The binder covers a patch where two target helices, the end of a strand and the nearby loops meet. Much of the patch is oily, with positive charge at one edge, a negative residue at another, and polar groups on a loop. The target is a JAB domain-containing protein from Bacillales. The binder is a 68-residue minibinder that lays its second and third helices on this surface.

Nothing here was measured at the bench: the structures are modelled, and every statement about binding is a computed prediction. Whether any of these designs really binds is unknown.

Target sequence: MVQEVEARYVIRCPEDAAKTAARFIGDDDREVFFVMCLNTKNEVVAVHRCHVGALNMSVVHPREVFKVAILNNAASIIVAHQYPSGNVTPSREDVEITQRLAETGKIIGIEVLDHVIINYKAEYTSLRERGVFLE
Starting binder sequence: QEEEVSDEEVERALEELERKAEEIGVSEFDKDAVELLRLAVRRYMERGDKRGLRAAYRAVRKLLERLQ

Computed backbone of the complex, before any changes:
């Protein structure tokens, strides 16, 4: 569900996004997909857990992600994904959903700033740095 | 700054987009985009968010052009 947050988490770079997502993950060891909703100052104003449990990227649908973004007045979003294995290597499915979200965001005017794959050790991979957002 | 789109103009454009999408039987992707734009317009009008509303209007017009 959506968790409202105080506007004190400012995202300036992929590392900020990973650290902030890790704070909302806490000690949860399940597979989780997060939507972080940002205002125009790049402050996180809401966090939504879209998926918990077995990986099935077809459950993460752009329509549902952006409904959350719209209802929380997001100017932009960052998405984050945790794997129980601790592996931060993007899967093919991670790339595919990232590209679908980016495309949808361009159409509706709510930019997807990044997708970060994170683990409990604060390690991360930024799909923007990997060039996934080229299209 | 250009802030001169009325609520009525946005609503008419969105209704036109919805009619066109239904008429031509657009993809599920485009159908989802139309539904999201309807939600965004409603939300921005409720909040008095003029900048959001103008951005949504431009997105509606752009998608309309693509569907022709």
């Amino acid at each position: 569900m959506v968790q409202e947050v105080e506007a004190r988490y400012v995202i300036r770079c992929p590392e900020d996004a990973a650290k902030t997502a890790a704070r909302f993950i806490g000690d949860d060891d399940r597979e989780v997909f997060f939507v972080m909703c940002l205002n125009t100052k790049n402050e996180v104003v809401a966090v939504h857990r879209c998926h918990v449990g077995a990986l099935n990227m077809s459950v993460v649908h752009p329509r549902e992600v952006f409904k959350v973004a719209i209802l929380n007045n997001a100017a932009s979003i960052i998405v984050a994904h945790q794997y129980p294995s601790g592996n931060v290597t993007p899967s093919r499915e991670d790339v595919e959903i990232t590209q679908r979200l980016a495309e949808t965001g361009k159409i509706i005017g709510i930019e997807v700033l990044d997708h970060v794959i994170i683990n409990y050790k604060a390690e991360y991979t930024s799909l923007r740095e990997r060039g996934v957002f080229l299209e | 700054q250009e802030e001169e789109v009325s609520d009525e103009e946005v609503e008419r454009a969105l209704e036109e987009l919805e009619r066109k999408a239904e008429e031509i039987g657009v993809s599920e992707f485009d159908k989802d985009a139309v539904e999201l734009l309807r939600l965004a317009v409603r939300r921005y009008m409720e909040r008095g968010d003029k900048r959001g509303l103008r951005a949504a209007y431009r997105a509606v017009r752009k998608l309309l052009e693509r569907l022709q």

On the target, F66, I70, I107 and I108 supply the oily ground, R63 and K67 the positive charge, E103 the negative charge, and N73 the polar loop. In the starting design, binder residue L36 sits centrally, on R63, F66, K67, I70 and I108. F29 covers E103, T104 and I107, D32 pairs with R63, and R43 and R47 reach N73.

Each round tests substitutions on the best design so far. A variant replaces that design only if it is predicted to bind better.

**Round 1: D32Q and L39M**

Problem: D32 and L39 both lie on the binder's helix 2. What happens if the acid becomes its neutral, longer relative and the leucine becomes methionine?

Solution: The pair is predicted to bind far worse. D32 has a salt bridge with target R63; Q32 still touches R63 but has no charge to pair with it. M39 keeps L39's contacts with K67 and I70. Losing the charge at 32 may be what hurts, although E35 gains a salt bridge with R63, and the two substitutions are not separated.

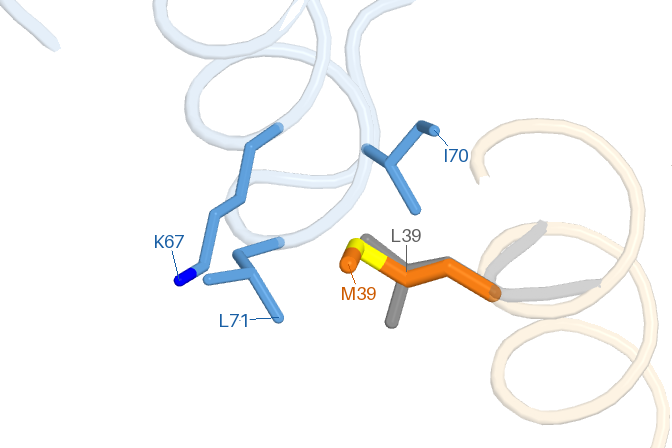
Close-up of L39M near target residues K67, I70 and L71, with the old side chain gray, the new one orange and the target blue. Here and below, any dashes link polar atoms that lie close in one sampled model; a bond that most other predictions lack is treated as absent in the text.

**Round 2: D49V**

Problem: D49 sits in the loop between helices 2 and 3, without steady contact to the target. Does a small oily residue do better there?

Solution: Yes, D49V is predicted to bind better, and it is carried forward. The contacts don't explain why. V49 only grazes target N73, while R43 and R47 both lose their hydrogen bonds to that residue. Because this substitution is made alone, the gain belongs to it, whatever the cause.

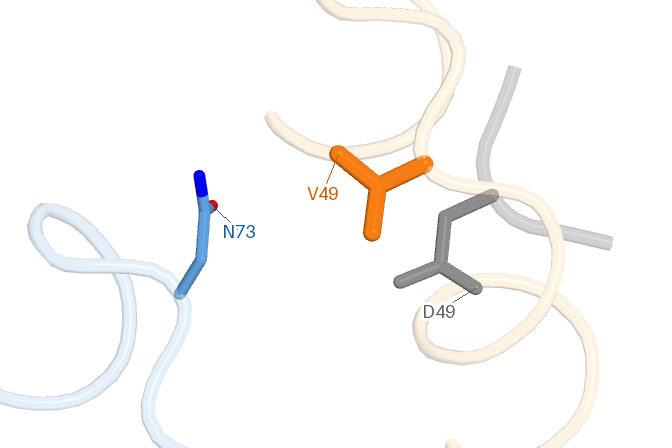
Close-up of D49V beside target residue N73.

**Round 3: A40P and R43E**

Problem: Both positions are on helix 2. Can it take a proline at 40 together with a reversed charge at 43?

Solution: This variant is predicted to bind far worse than the best design so far, and the model cannot place it on the target with confidence. Before the change, A40 rests on I70, while R43 packs on I70 and L71 and hydrogen-bonds to the backbone of L71. Proline tends to disrupt the middle of a helix, which is a likely part of the trouble, but the share due to R43E is unknown.

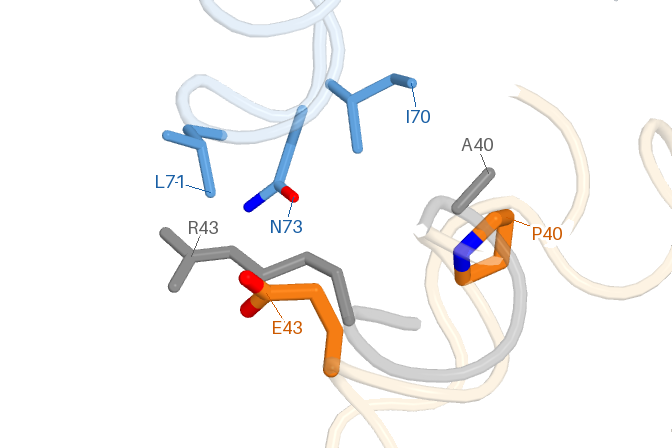
Close-up of R43E and A40P, laid onto the earlier design's pose, near target residues I70, L71 and N73.

**Round 4: E35D and Y44F**

Problem: On helix 2, E35 is shortened by one carbon and Y44 loses its hydroxyl. How much do such small trims matter?

Solution: Together they are predicted to bind far worse. Yet D35 forms a salt bridge with R63, where E35 had only a light touch. F44 loses Y44's faint contacts with I70, N73, A74 and I110. Elsewhere, L36 no longer packs on K67, nor A59 on I108. The interface may have shifted slightly, but the contacts don't account for so large a drop.

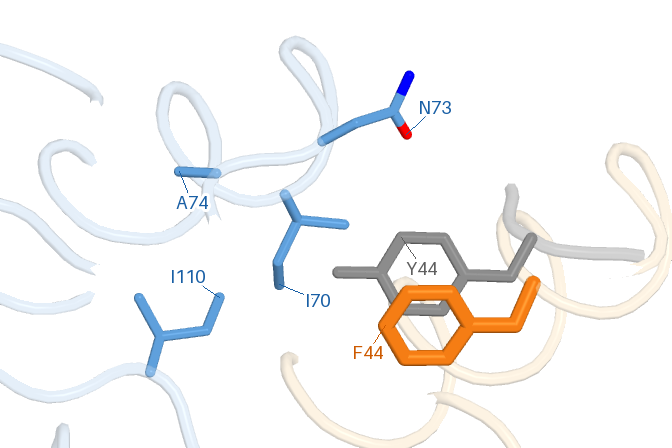
Close-up of Y44F near target residues I70, N73, A74 and I110.

**Round 5: L36W and L63W**

Problem: L36 is on helix 2 and L63 on helix 3. Is there room for two tryptophans?

Solution: Apparently not: the double substitution is predicted to bind far worse, with no trustworthy placement on the target. L36 packs on R63, F66, K67, I70 and I108, whereas L63 only brushes I107. Tryptophan is much larger than leucine, so crowding is a reasonable inference, though the round cannot say which position suffers more.

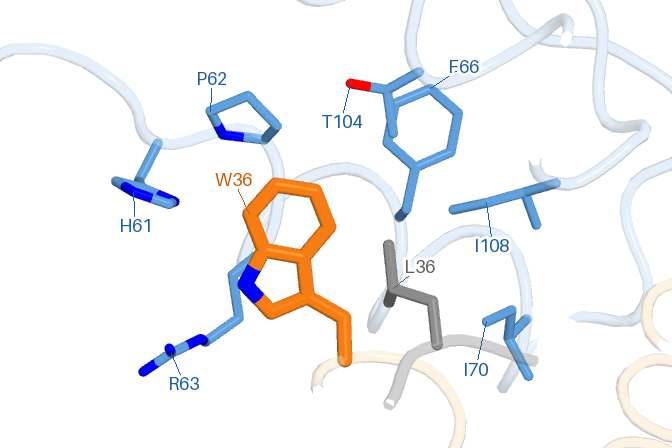
Close-up of L36W near target residues H61, P62, R63, F66, I70, T104 and I108.

**Round 6: F29H and L37A**

Problem: F29 stands near the start of helix 2, and L37 two turns further on. What if one becomes more polar and the other shrinks?

Solution: The result is predicted to bind far worse. F29 packs on E103, T104 and I107, while H29 just grazes T104. L37 packs on I108, and A37 hardly reaches it. A59 loses its hold on I108 too. The likely cause is lost oily contact, with both substitutions under suspicion.

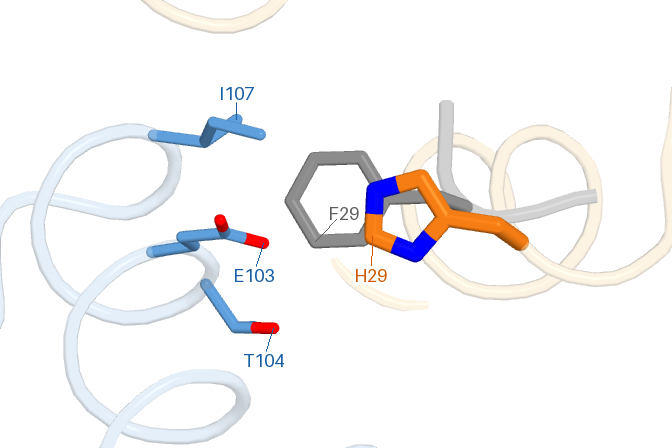
Close-up of F29H near target residues E103, T104 and I107.

**Round 7: F29I and A56F**

Problem: Now F29 becomes a branched, oily residue, and A56, on helix 3, gains an aromatic ring. Does the exchange pay?

Solution: It does. The pair is predicted to bind better and becomes the best design so far. I29 keeps only E103 of F29's three contacts, but A33 now packs on I107 and E35 forms a salt bridge with R63. F56 lightly touches I108 and I110, where A56 had no steady contact. The added oily surface may help, but the gain belongs to the pair.

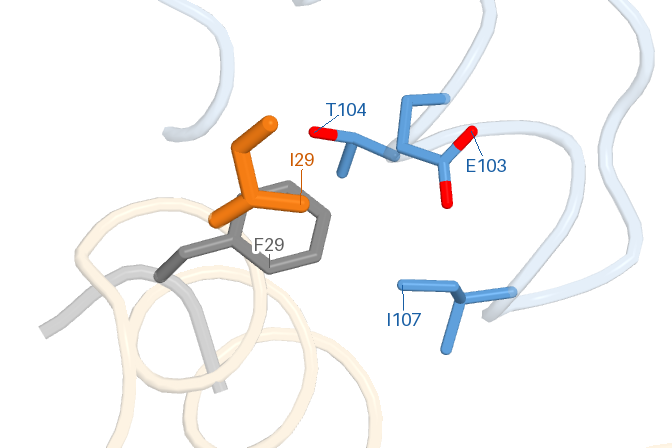
Close-up of F29I near target residues E103, T104 and I107.

**Round 8: A33K and L36K**

Problem: Both residues lie on helix 2, facing the target. Can lysines serve there?

Solution: The two lysines are predicted to bind far worse, and no reliable pose emerges. A33 packs on I107, and L36 on R63, F66, I70 and I108. Placing positive charge against oily residues, with R63 already positive nearby, is probably unfavorable. The effects of the two lysines remain tangled.

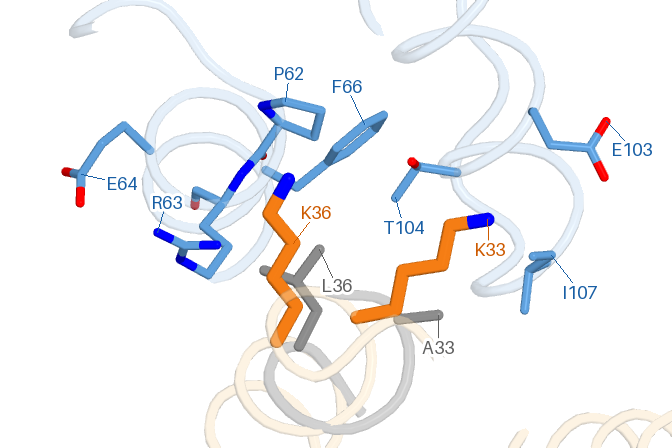
Close-up of L36K and A33K, laid onto the earlier design's pose, near target residues P62, R63, E64, F66, E103, T104 and I107.

**Round 9: R43Y and A59Y**

Problem: R43 is on helix 2 and A59 on helix 3. Would a tyrosine at each improve the fit?

Solution: No; the variant is predicted to bind far worse, and its pose is not confident. R43 packs on L71 and hydrogen-bonds to its backbone, while little A59 sits against I108. Tyrosine is far bulkier than alanine, so crowding at 59 is plausible, but R43Y could be equally to blame.

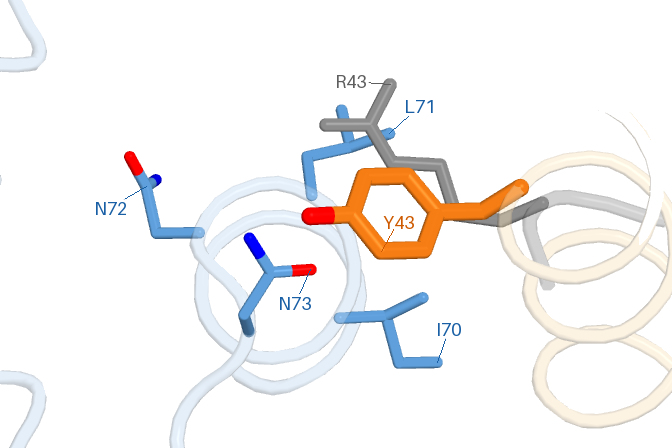
Close-up of R43Y, laid onto the earlier design's pose, near target residues I70, L71, N72 and N73.

**Round 10: F56N and R66M**

Problem: Both residues are on helix 3. What if the ring at 56 gives way to a small polar group, and the arginine at 66 to methionine?

Solution: This combination is predicted to bind far worse. F56 lightly touches I108 and I110; N56 keeps only the touch on I108. R66's slight contact with I107 vanishes. I29 also lets go of E103, and A59 of I108. Polar asparagine is a poorer partner for isoleucine, which may contribute, but R66M is not ruled out.

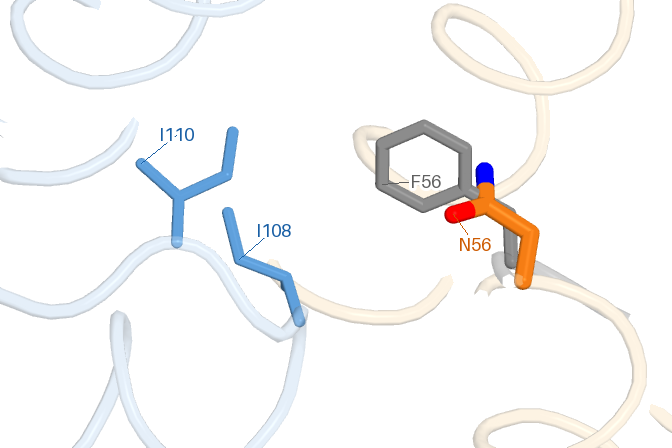
Close-up of F56N near target residues I108 and I110.

**Round 11: L36R and A59Y**

Problem: Position 36 on helix 2 receives arginine, and A59 on helix 3 receives tyrosine. Can the interface absorb both?

Solution: It is predicted to bind far worse, again without a dependable pose. L36 packs on R63, F66, I70 and I108, and A59 on I108. An arginine facing target R63 puts like charges close together, a probable cost, while A59Y adds bulk. Neither can be singled out.

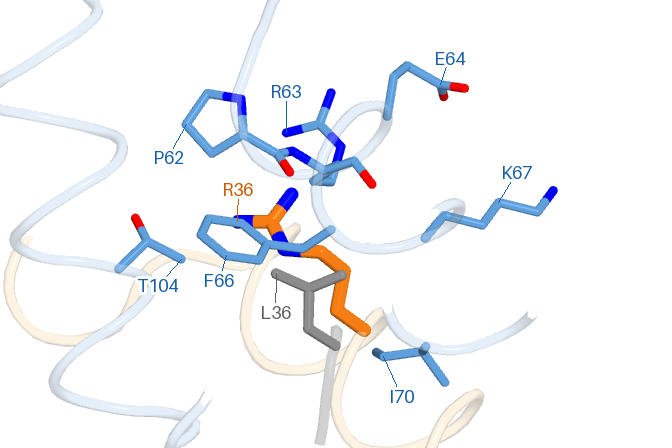
Close-up of L36R, laid onto the earlier design's pose, near target residues P62, R63, E64, F66, K67, I70 and T104.

**Round 12: L36Q and A40V**

Problem: These neighbors sit one turn apart on helix 2. Does an uncharged polar residue at 36 work, alongside a slightly larger oily one at 40?

Solution: The model expects far worse binding and finds no convincing arrangement. L36 covers R63, F66, I70 and I108; A40 rests on I70. Glutamine is polar and so a weaker match for the oily part of that surface, which may explain some of the loss. A40V's share stays open.

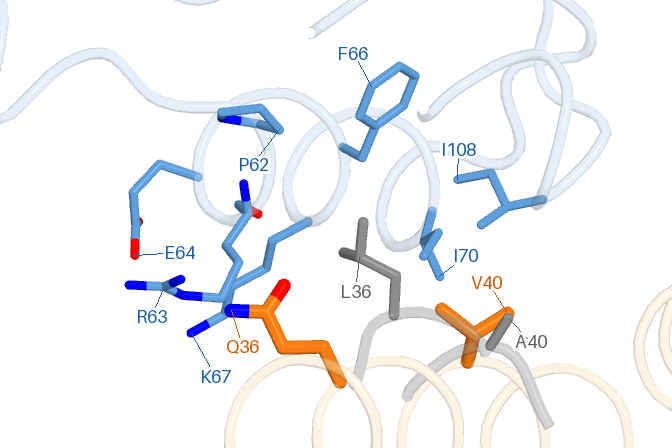
Close-up of L36Q and A40V, laid onto the earlier design's pose, near target residues P62, R63, E64, F66, K67, I70 and I108.

**Round 13: L36F**

Problem: Only position 36 changes this time, and it stays oily. Is phenylalanine as good as leucine?

Solution: L36F is predicted to bind far worse, and here the blame is isolated. F36 keeps R63, F66 and I108 and adds P62 and T104, but loses I70. More neighbors do not mean better binding; the larger ring probably fits less well than leucine.

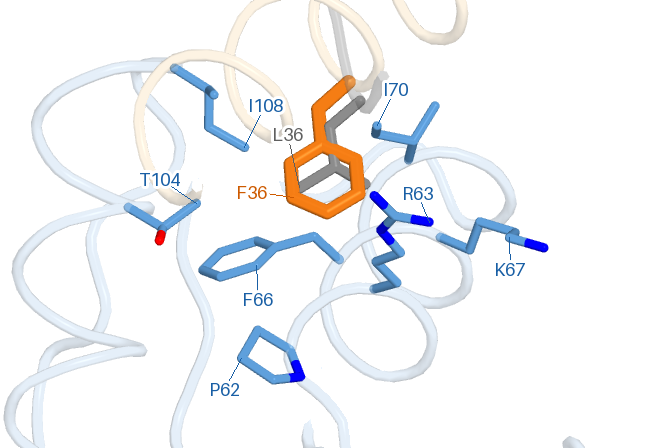
Close-up of L36F near target residues P62, R63, F66, K67, I70, T104 and I108.

**Round 14: I29Q and R66Y**

Problem: I29 on helix 2 turns polar, and R66 on helix 3 turns aromatic. Could new polar contacts make up for lost oil?

Solution: They don't seem to, since the pair is predicted to bind far worse. Q29 hydrogen-bonds to E103 and packs on both E103 and I107, more than I29 manages. Meanwhile Y66 loses R66's slight touch on I107, and E35 loses its salt bridge with R63. Glutamine's polarity may cost more than its contacts return, but R66Y clouds the reading.

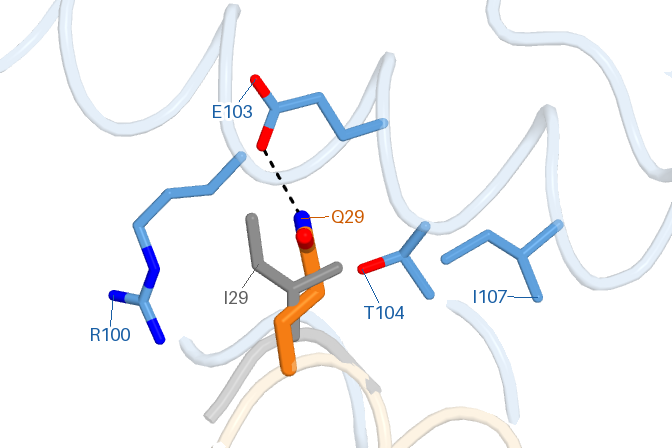
Close-up of I29Q near target residues R100, E103, T104 and I107.

**Round 15: E35S and Y44F**

Problem: Y44F returns on helix 2, now with serine at 35. What does removing both the acid and the hydroxyl do?

Solution: Very little: it is predicted to bind about as well as the best design so far, which stays in place. E35's salt bridge with R63 shrinks to a light touch from S35, and F44 grazes N73 but not I70. That salt bridge is therefore probably not decisive here, unless Y44F offsets its loss.

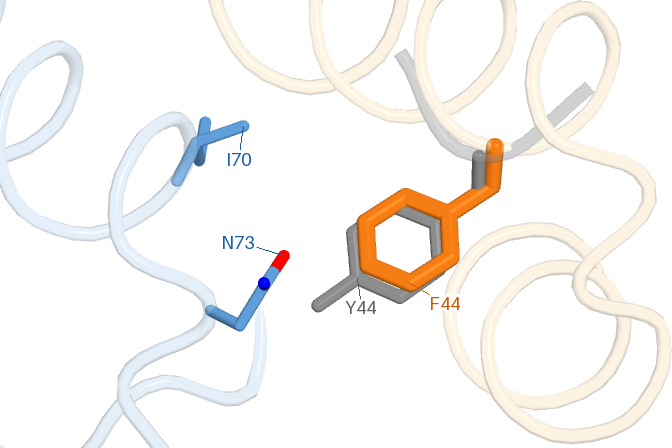
Close-up of Y44F near target residues I70 and N73.

**Round 16: A40D and R47H**

Problem: Helix 2 takes an acid at 40 and swaps arginine for histidine at 47. Is either place forgiving?

Solution: As a pair, they are predicted to bind far worse, and the pose is lost. A40 packs on I70, and R47 hydrogen-bonds to N73. A negative charge against an isoleucine is a likely problem, although R47H may add to it.

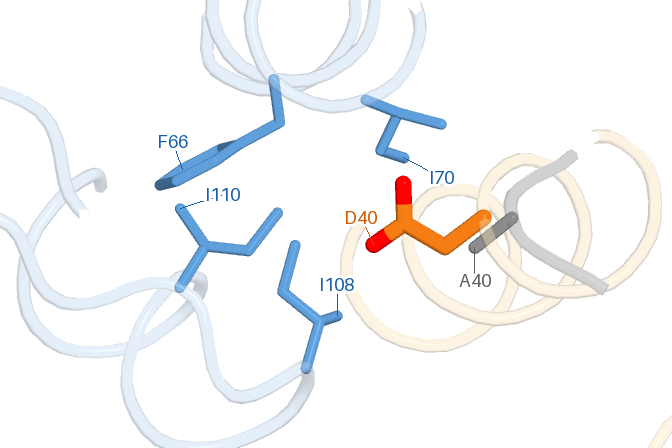
Close-up of A40D, laid onto the earlier design's pose, near target residues F66, I70, I108 and I110.

**Round 17: R43H and G52R**

Problem: R43 on helix 2 becomes histidine, and G52, at the start of helix 3, becomes arginine. Does moving the long side chain help?

Solution: The pair is predicted to bind better and is carried forward. R43 packs on L71 and hydrogen-bonds to its backbone. H43 packs on I70 and L71, and hydrogen-bonds to N73 and to the backbone of I70. R52 adds a hydrogen bond to the backbone of A74, where G52 made no steady contact. The extra polar contacts fit the gain, but the two contributions are not separated.

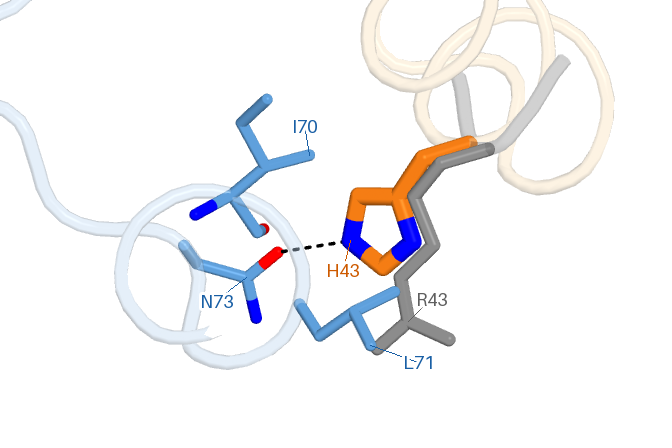
Close-up of R43H near target residues I70, L71 and N73.

**Round 18: L36W and Y44L**

Problem: Tryptophan comes back at 36, this time with leucine at 44. Does the improved background tolerate it?

Solution: No. The variant is predicted to bind far worse, with no pose to rely on. L36 packs on R63, F66, K67, I70 and I108, and Y44 hydrogen-bonds to N73. Leucine's side chain cannot make that bond, and tryptophan is again much larger than what it replaces. Either could matter.

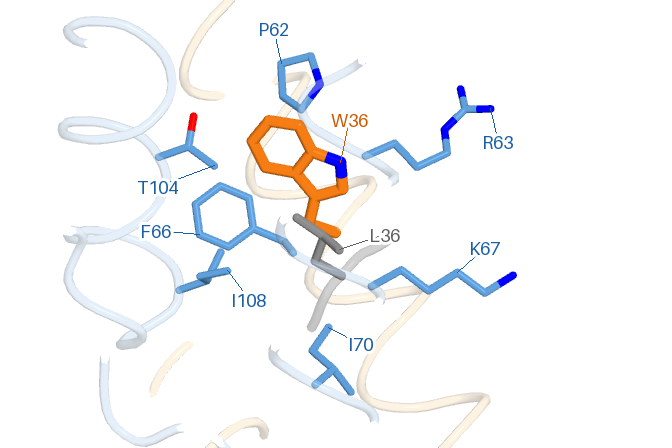
Close-up of L36W near target residues P62, R63, F66, K67, I70, T104 and I108.

**Round 19: A33M and E35Q**

Problem: On helix 2, A33 grows into methionine and E35 loses its charge. Is a larger oily contact worth the trade?

Solution: The pair is predicted to bind far worse. M33 packs on T104 as well as I107, and R66 gains a salt bridge with E103. Against that, Q35 only grazes R63, and I29 loses E103. Methionine's extra bulk may disturb the fit, but the contacts don't settle it.

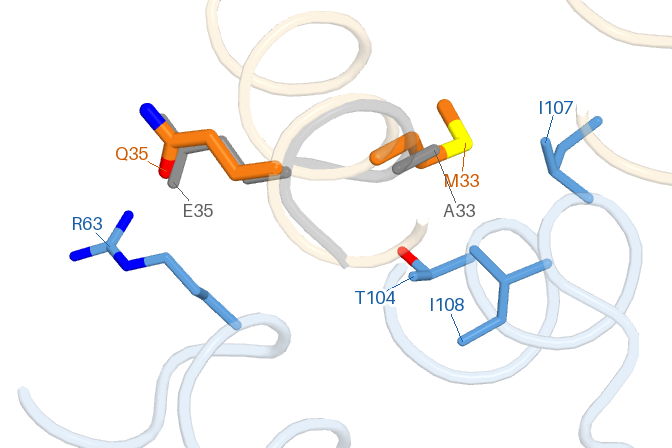
Close-up of A33M and E35Q near target residues R63, T104, I107 and I108.

**The final design**

The overall best is the round 17 design, carrying F29I, R43H, D49V, G52R and A56F. It is predicted to bind far better than the start, with a confident modelled interface.

Final binder sequence: QEEEVSDEEVERALEELERKAEEIGVSEIDKDAVELLRLAVRHYMERGVKRRLRAFYRAVRKLLERLQ

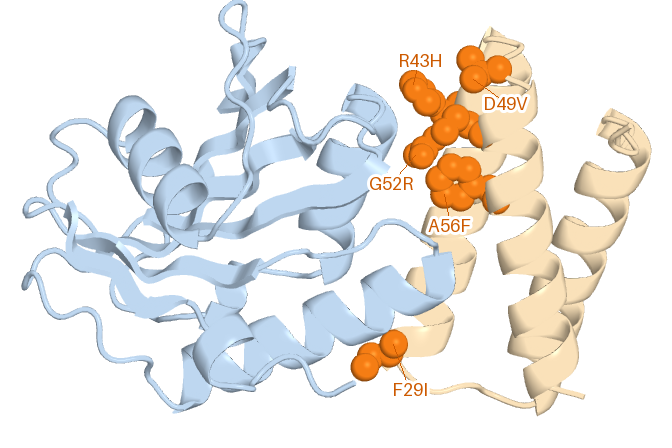
The whole final complex, with the target pale blue, the binder pale orange and the side chains that differ from the start shown as orange spheres.

**What this target wants from a binder**

The predictions favor leucine at binder position 36, over R63, F66, K67, I70 and I108. Phenylalanine alone is predicted to be far worse, and tryptophan, lysine, arginine and glutamine fail in company. Avoid extra bulk, charge or polarity there.

Keep alanine at 33, 40 and 59, close to I107, I70 and I108. Every replacement tried is predicted to do far worse, though always alongside another change. Oily residues also suit 29 and 56: isoleucine and phenylalanine arrive together in a better design, while polar replacements appear only in worse ones.

Near R63, keep the acid at 32; its loss was tested only with L39M. The acid at 35 looks less critical, as serine there, with Y44F, costs almost nothing. Toward N73 and A74, the predictions favor hydrogen-bonding side chains, histidine at 43 and arginine at 52, credited as a pair. In the loop, valine at 49 earns its place alone, for reasons the contacts don't show.

The broadest lesson is that adding contacts is not enough. Small, oily residues that fit, with polar groups kept to the rim, are what the predictions favor.